# Mutating a minibinder against an AB hydrolase-1 domain-containing protein

The target, an AB hydrolase-1 domain-containing protein: MGRIMAANDNTGERSGRDARTTRRPLLRAAGTTLIGGGGLAATTGAASAQVDTPDVIEVNDGFFGWSADGSLPVTDELFVFIHGWFGDTTVSSQASTVQNALESGGYTPTESVAIEWPATNVNYLGAESDTEDVGAVVADLVEDFDDAGGGNVRLVGHSLGGRCVYWTATKLGSDSGIETVAGLGTAAHGSEICGEPWNAGLGTACEVRNYHSQNDSMVGSAYGGIGDTALGTDGAGCSPASNYSDVDVTGSVGSHLEYLGDDAVGSDLADAITTGGCE

The starting minibinder: MSRRERRRARELRRFKRFILTLIRLLFYELVKWLFPGDPEGQREVERVFERLLRRFRAKVDSIDESNYDDILDRLQDEFEDVIFLAIREAERRQ

Here is the predicted structure of the unmutated complex.
């Protein structure tokens, strides 16, 4: 498709390489020096200057297959953010914006991490397909976090990153779990969470919340159709599990990126985290 | 051309038009993110991006299974250049 990739072998053997992961240093260097985005630098004045930027863990398809360049910090309340298509160029500002919205809603994590994966890829179907591998690596990170004695994980994904969080839940082993899984404008069909591949994995999360907006024309253009829904636009179109909620934010989210700093999203999710009993 | 080959060609054509639509929608969202409250900065970067799309429209129309990877690689390289320029311009205007 848009890349030359070999099959990934999780037994530690090299499966191939993706030359595109080495072509990203310029965008990362430019992205890491950008202090603004989504209004963070312009709207955050003195108060925002006091909030630490989430640490970034890179997930890449390298010489030995998909892997992470770090581990989740062991802590009581961990916020983890996964960006969507082209979001790797602005991952730090996106993650900070979501964290700020949660803090304004009453939830302050002990530590925060942003997962950066190669999503600046004009081959949308390739990027969509990669979300399964990214989710598998994040599941390994969560399992290691749990094995090291970590507390609660609040995993939030936007757009294609929403696919990543559902894949994470699906890939988790039976001895691990995630306290909160949230999708913001998730780029998927509702059938994917109503059935295969993600329905069977919902039980590994204590709570699952899907934030969706009828104004999300990006997701609405790519997903849905006859007999199905666009998950990030319409919701699931079914009742996938007892721990799952579709949260309609059409009234406050006017476009595909607006979920990230939206006060209604931040308040609803913070309330779910702090009062929902998922610890 | 066989019936199966005609169906595949039709599906590829629809995919090609679909992908440019998604790239455009996403880029305009990214520009709003990079240039909050700065419509002049937004328009400047959008002009560069629209020139890129015009150059690639004919190339995308000619995509088939034999040239798909090459055309996407070229689009990838030029689009990364536009993203880099947008980030640099956003930093300069801040």
């Amino acid at each position: 498709m848009g890349r030359i990739m070999a099959a990934n072998d999780n037994t530690g053997e090299r499966s191939g390489r993706d030359a595109r992961t080495t072509r990203r240093p310029l965008l990362r260097a430019a992205g890491t020096t950008l202090i603004g985005g989504g209004g963070l630098a312009a709207t955050t004045g003195a108060a925002s200057a006091q909030v630490d930027t989430p640490d970034v863990i890179e997930v890449n398809d390298g010489f030995f297959g998909w892997s992470a360049d770090g581990s989740l910090p062991v802590t009581d309340e961990l916020f983890v953010f996964i960006h969507g298509w082209f979001g790797d160029t602005t991952v730090s500002s996106q993650a900070s914006t979501v964290q700020n919205a949660l803090e304004s809603g009453g939830y302050t994590p002990t530590e925060s991490v942003a997962i950066e994966w190669p999503a600046t890829n004009v081959n949308y179907l390739g990027a969509e397909s990669d979300t399964e591998d990214v989710g598998a690596v994040v599941a390994d990170l969560v399992e290691d976090f749990d094995d090291a004695g970590g507390g609660n994980v609040r995993l939030v994904g936007h757009s294609l990153g929403g696919r990543c969080v559902y894949w994470t839940a699906t890939k988790l082993g039976s001895d691990s779990g995630i306290e909160t899984v949230a999708g913001l404008g998730t780029a998927a069909h509702g059938s994917e969470i109503c059935g295969e591949p993600w329905n069977a994995g919902l039980g590994t999360a204590c709570e699952v919340r899907n934030y969706h907006s009828q104004n999300d024309s990006m997701v609405g253009s790519a997903y849905g159709g006859i007999g199905d829904t666009a998950l990030g636009t319409d919701g699931a179109g079914c009742s996938p599990a007892s721990n799952y909620s579709d949260v309609d934010v059409t009234g406050s989210v006017g476009s595909h990126l607006e979920y990230l700093g939206d006060d209604a999203v931040g308040s609803d999710l913070a309330d779910a985290i702090t009062t929902g009993g998922c610890e | 051309m066989s019936r199966r080959e005609r169906r595949r060609a039709r599906e590829l054509r629809r995919f090609k038009r679909f992908i440019l639509t998604l790239i455009r929608l996403l880029f305009y969202e990214l520009v709003k993110w990079l240039f909050p409250g700065d419509p002049e900065g937004q328009r400047e970067v959008e002009r560069v991006f629209e020139r890129l799309l015009r150059r690639f429209r004919a190339k995308v129309d000619s995509i088939d299974e034999s040239n798909y990877d090459d055309i996407l690689d070229r689009l990838q390289d030029e689009f990364e250049d536009v993203i880099f320029l947008a980030i640099r311009e956003a930093e300069r205007r801040q």

All structures and binding outcomes here were predicted by modelling, not measured.

## Variant 1: F18Y, L22N and I87P

In the binder's first helix, Phe18 touched target Ser221 and Ala222, and Leu22 touched Trp85, Tyr124 and Ala222. In its third helix, Ile87 met target Leu34. Together, F18Y, L22N and I87P gave a far worse predicted binder, so the starting design remained the incumbent.

The binder shifted: Tyr18 met target Tyr124 and Ala222, Asn22 kept only Trp85, and Pro87 grazed Ala30. A polar amide among aromatic rings and a proline within a helix were both plausible liabilities.

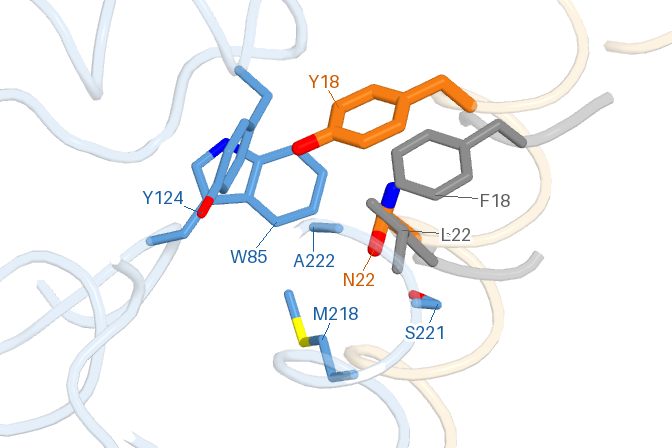
L22N and F18Y near target Trp85, Tyr124 and Ala222, with old side chains gray, new ones orange and target residues blue. Only one of the repeated predictions is pictured each time, with dashes for its possible hydrogen bonds; only those that persist from model to model count as bonds in the text.

## Variant 2: F18W and T21R

F18W enlarged the ring beside target Ser221 and Ala222, while T21R replaced a first-helix threonine without a steady partner. The pair seemed to leave predicted affinity higher, and this variant became the incumbent.

Trp18 lay against target Tyr124 and Leu125, while Arg21 brushed Ser221. The broad indole may have covered this hydrophobic patch better, although neither mutation was tested alone.

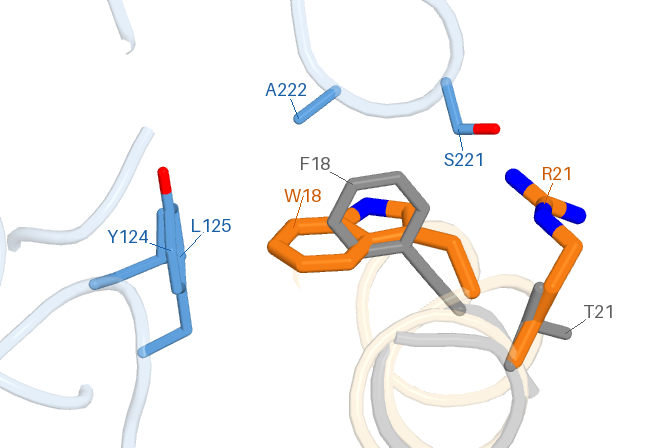
F18W and T21R with target Tyr124, Leu125, Ser221 and Ala222.

## Variant 3: E11A, D69S and F79Y

Binder Glu11 (first helix) and Asp69 (third) had no lasting contacts, whereas Phe79 (third) touched target Phe86 and Val122. With E11A, D69S and F79Y, predicted binding moved downward, and all were dropped.

In a shifted pose, Tyr79 kept only target Phe86. Its hydroxyl perhaps suited these nonpolar neighbours poorly, though the other mutations could have contributed.

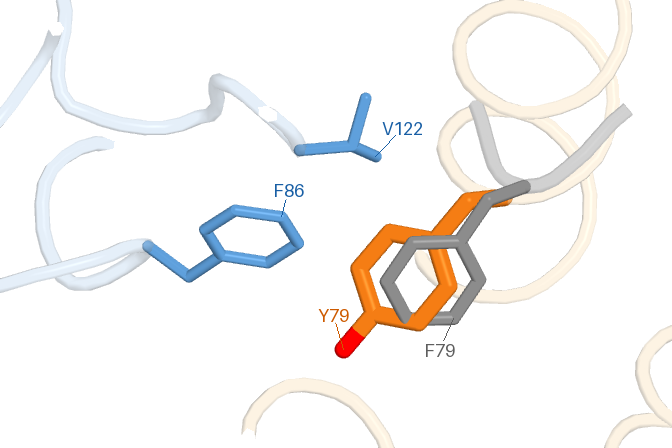
F79Y beside target Phe86 and Val122.

## Variant 4: E91Y

Glu91, late in the binder's third helix, only grazed target Ala30. Engineered into the incumbent, E91Y loosened predicted binding and was discarded.

Tyr91 rested on target Leu34, an added contact that did not explain the decline.

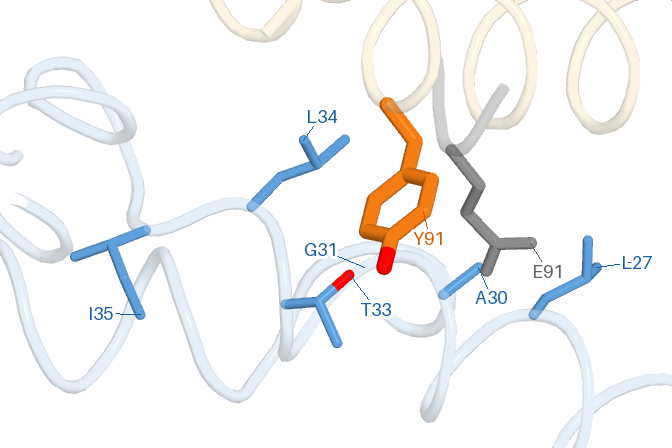
E91Y near target Ala30 and Leu34.

## Variant 5: P36M

Pro36, in a binder loop, touched target Thr43. The P36M variant's modelled grip was far looser than before, and the incumbent stood.

Met36 met target Gly38, and binder Lys32 gained a salt bridge to target Glu258. Losing proline's restraint on the loop may have outweighed these contacts.

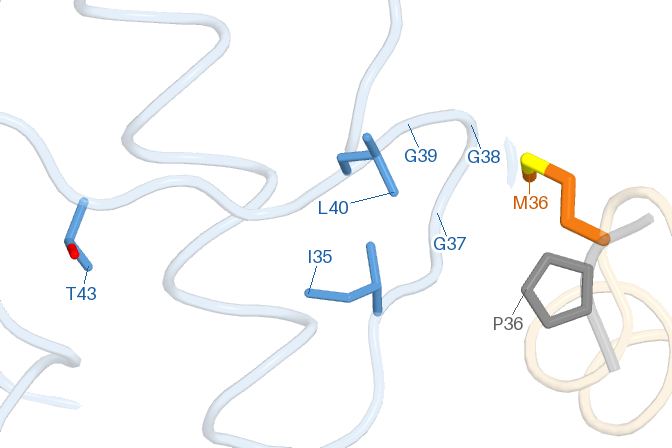
P36M near target Gly38 and Thr43.

## Variant 6: W33F

The binder's first-helix Trp33 contacted target Gly37, Gly38, Gln94, Thr97, Leu257 and Leu260, and hydrogen-bonded to Ser93. The computed verdict on W33F was improved binding, making it the incumbent.

Phe33 still touched target Ser93, Gln94, Thr97 and Leu260, without the hydrogen bond. The smaller ring may have let the binder resettle: its Glu80 reached target Thr120 and its Ile87 reached Thr89 and Thr90, although its Phe79 left Val122.

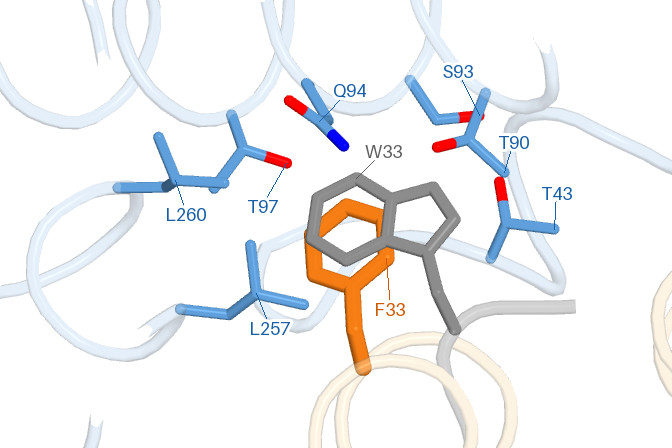
W33F among target Ser93, Gln94, Thr97, Leu257 and Leu260.

## Variant 7: F79A and I87L

Binder Phe79 now touched target Phe86, and binder Ile87 lay against Thr89 and Thr90. F79A with I87L made a worse predicted binder, and neither was kept.

Ala79 still met target Phe86, but the pose changed and Leu87 moved to target Ala30, Gly31 and Leu34. Removing the ring or leaving the threonines could each have been costly.

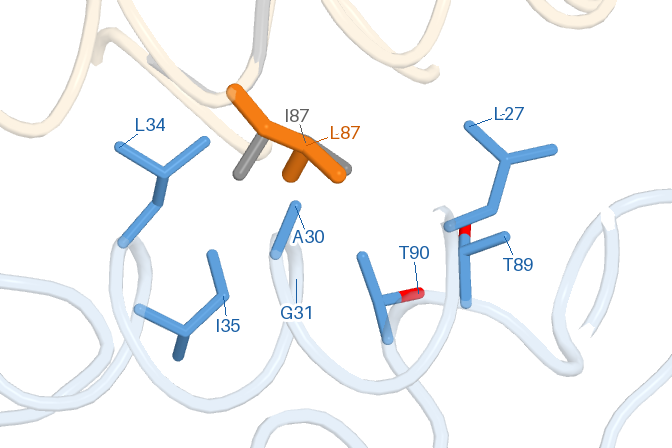
I87L with target Ala30, Leu34, Thr89 and Thr90, the old binder superimposed on the new pose.

## Variant 8: L25F

Leu25, in the binder's first helix, leaned on target Met218. L25F appeared to leave predicted affinity far lower and was rejected.

The variant could not be placed reliably on the target, so its contacts were unknown. The rigid ring may have fitted less readily than leucine.

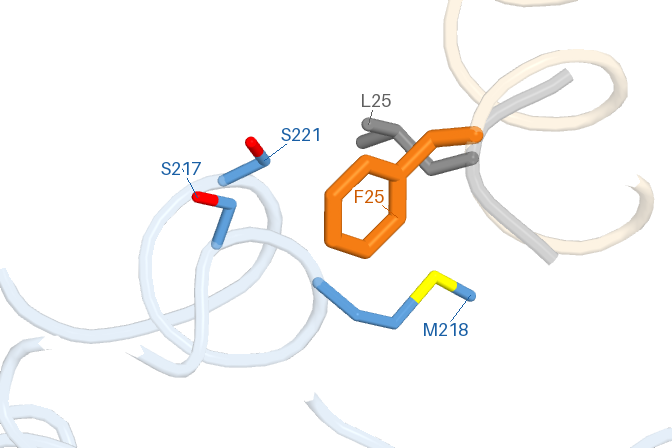
L25F near target Ser217, Met218 and Ser221, the variant superimposed on the earlier pose.

## Variant 9: E29D

The binder's first-helix Glu29 hydrogen-bonded to target Ser255 and the backbone of His256 and Leu257. With E29D, the direction of predicted binding was upward, giving a new incumbent.

Asp29 kept the bonds to target Ser255 and His256 and still touched Leu257. Binder Leu25 gained target Ser217, while binder Leu26 lost Met218. The shorter acid probably allowed the helix a more favourable seat.

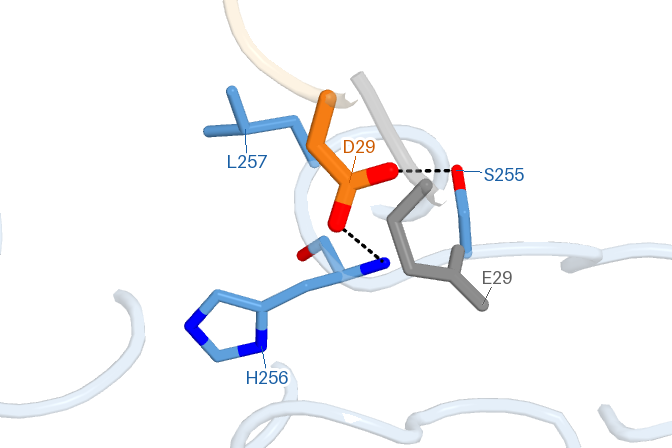
E29D beside target Ser255, His256 and Leu257.

## Variant 10: L25F and F84Y

Binder Leu25 now touched target Ser217 and Met218, while third-helix Phe84 had no steady partner. Introduced into the incumbent, L25F and F84Y greatly loosened modelled binding and were dropped.

Phe25 kept both neighbours and Tyr84 found none. However, the binder shifted, its Trp18 losing target Ala222 and its Arg21 a hydrogen bond to Ser221. Given variant 8, bulk at position 25 was the likelier cause.

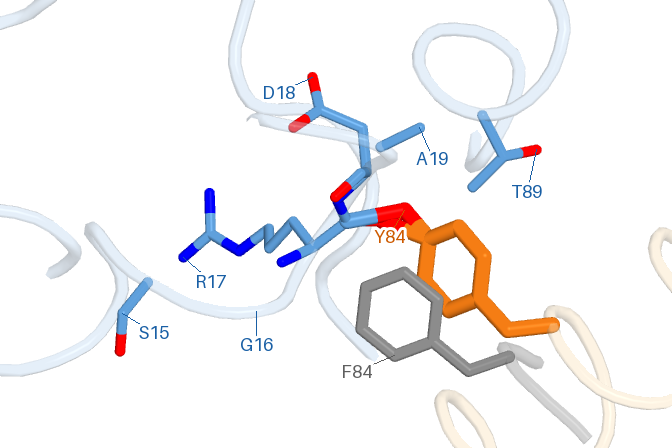
F84Y with target Arg17, Asp18 and Thr89.

## Variant 11: Q94R

The binder's last residue, Gln94, made no lasting target contact. The Q94R variant's predicted grip was about as tight as before, so the incumbent stayed.

The pose moved, but Arg94 merely skimmed target Leu34, probably too lightly to matter.

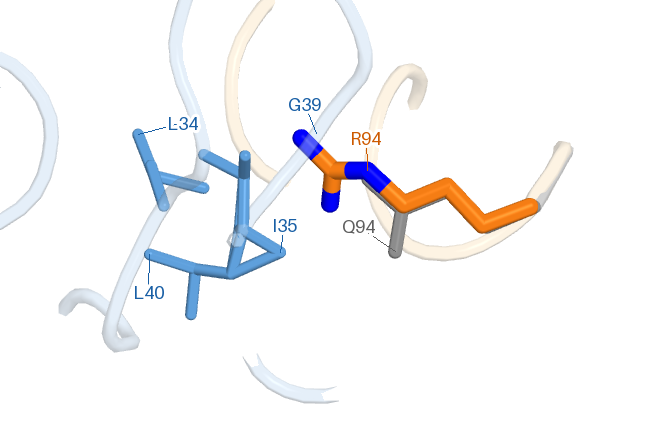
Q94R near target Leu34 and Leu40, the old binder superimposed on the new pose.

## Variant 12: K16F, L20F and L26F

In the binder's first helix, Lys16 and Leu20 lacked steady partners, while Leu26 touched target Trp85 and Phe86. The verdict on K16F, L20F and L26F was improved predicted binding, and all entered the incumbent.

Of the new rings, only Phe26 engaged the target, again at Trp85 and Phe86. As the pose shifted, target Val122 traded binder Ile23 for Phe79. Aromatic packing by Phe26 was a plausible benefit, but no variant isolated it.

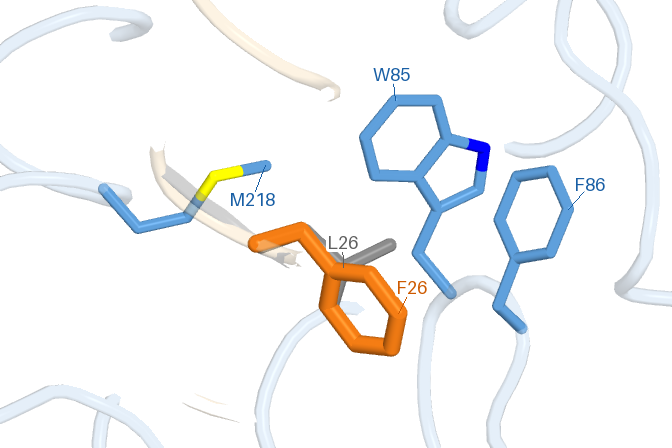
L26F with target Trp85, Phe86 and Met218, the old binder superimposed on the new pose.

## Variant 13: F33L and Y68L

Binder Phe33 contacted target Ser93, Gln94, Thr97, Leu257 and Leu260, while third-helix Tyr68 brushed target Arg3. F33L with Y68L yielded a worse binder in the model, and both were discarded.

The binder moved, with Leu33 retaining only target Leu257 and Leu68 holding no steady contact. Leucine probably could not span the surface that the phenyl ring covered, although Y68L may have shared the blame.

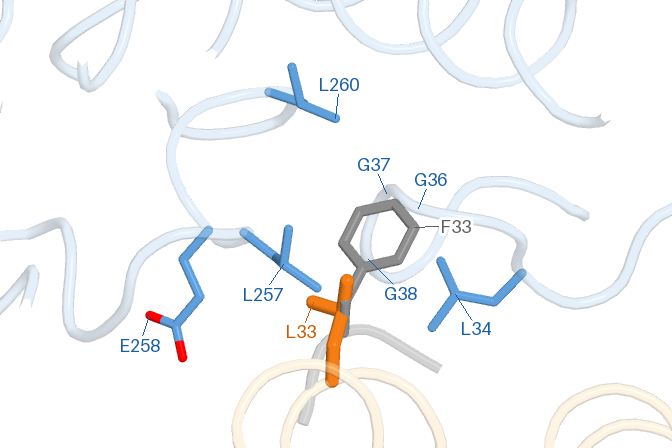
F33L near target Leu257 and Leu260.

## Variant 14: Q94R

Q94R again replaced the binder's unengaged terminal glutamine, now in the newer incumbent. It seemed to leave predicted affinity roughly where it was, and was not adopted.

Arg94 reached target Leu40, and binder Phe26 gained target Met218, apparently to little effect.

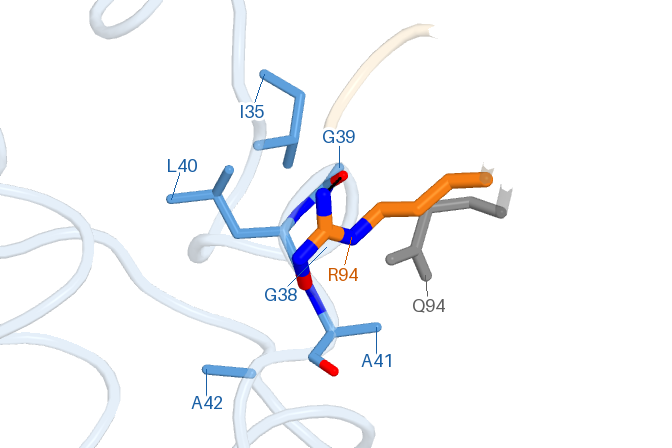
Q94R near target Gly39, Leu40 and Ala41.

## The final design and the target's preferences

The best design was variant 12: MSRRERRRARELRRFFRWIFRLIRLFFYDLVKFLFPGDPEGQREVERVFERLLRRFRAKVDSIDESNYDDILDRLQDEFEDVIFLAIREAERRQ

It carried K16F, F18W, L20F, T21R, L26F, E29D and W33F, and was predicted to bind far better than the start, with a confidently modelled interface.

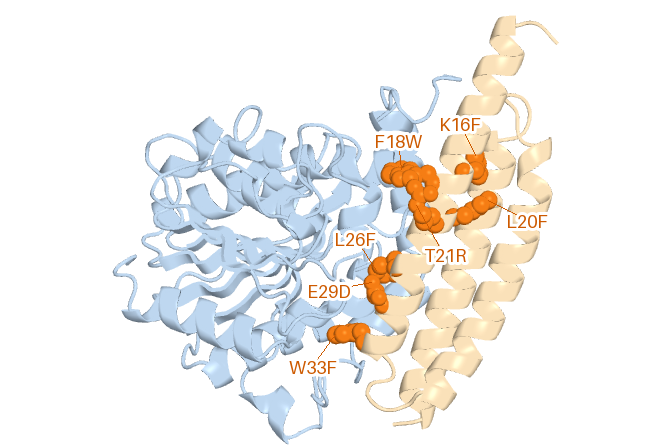
The final complex, with the target pale blue, the binder pale orange and side chains differing from the start as orange spheres.

The predictions favored a largely hydrophobic first helix: tryptophan at 18 against target Tyr124 and Leu125, leucine at 22 and phenylalanine at 26 against Trp85, and leucine at 25 against Met218. Single mutations showed that size mattered. At binder position 29, beside target His256, aspartate outperformed glutamate, and at 33 phenylalanine outperformed tryptophan.

On the third helix, the favored design kept nonpolar Phe79 against target Phe86 and Val122, and Ile87 against Thr89 and Thr90. Binder Asp73 formed a salt bridge to target Arg17, and binder Gln76 bonded to the backbone of Thr120 and Val122, though neither was varied.

The predictions argued against phenylalanine at binder position 25, methionine at 36 and tyrosine at 91. More tentatively, because they came in combinations, they disfavored asparagine at 22, leucine at 33, tyrosine or alanine at 79, and proline or leucine at 87.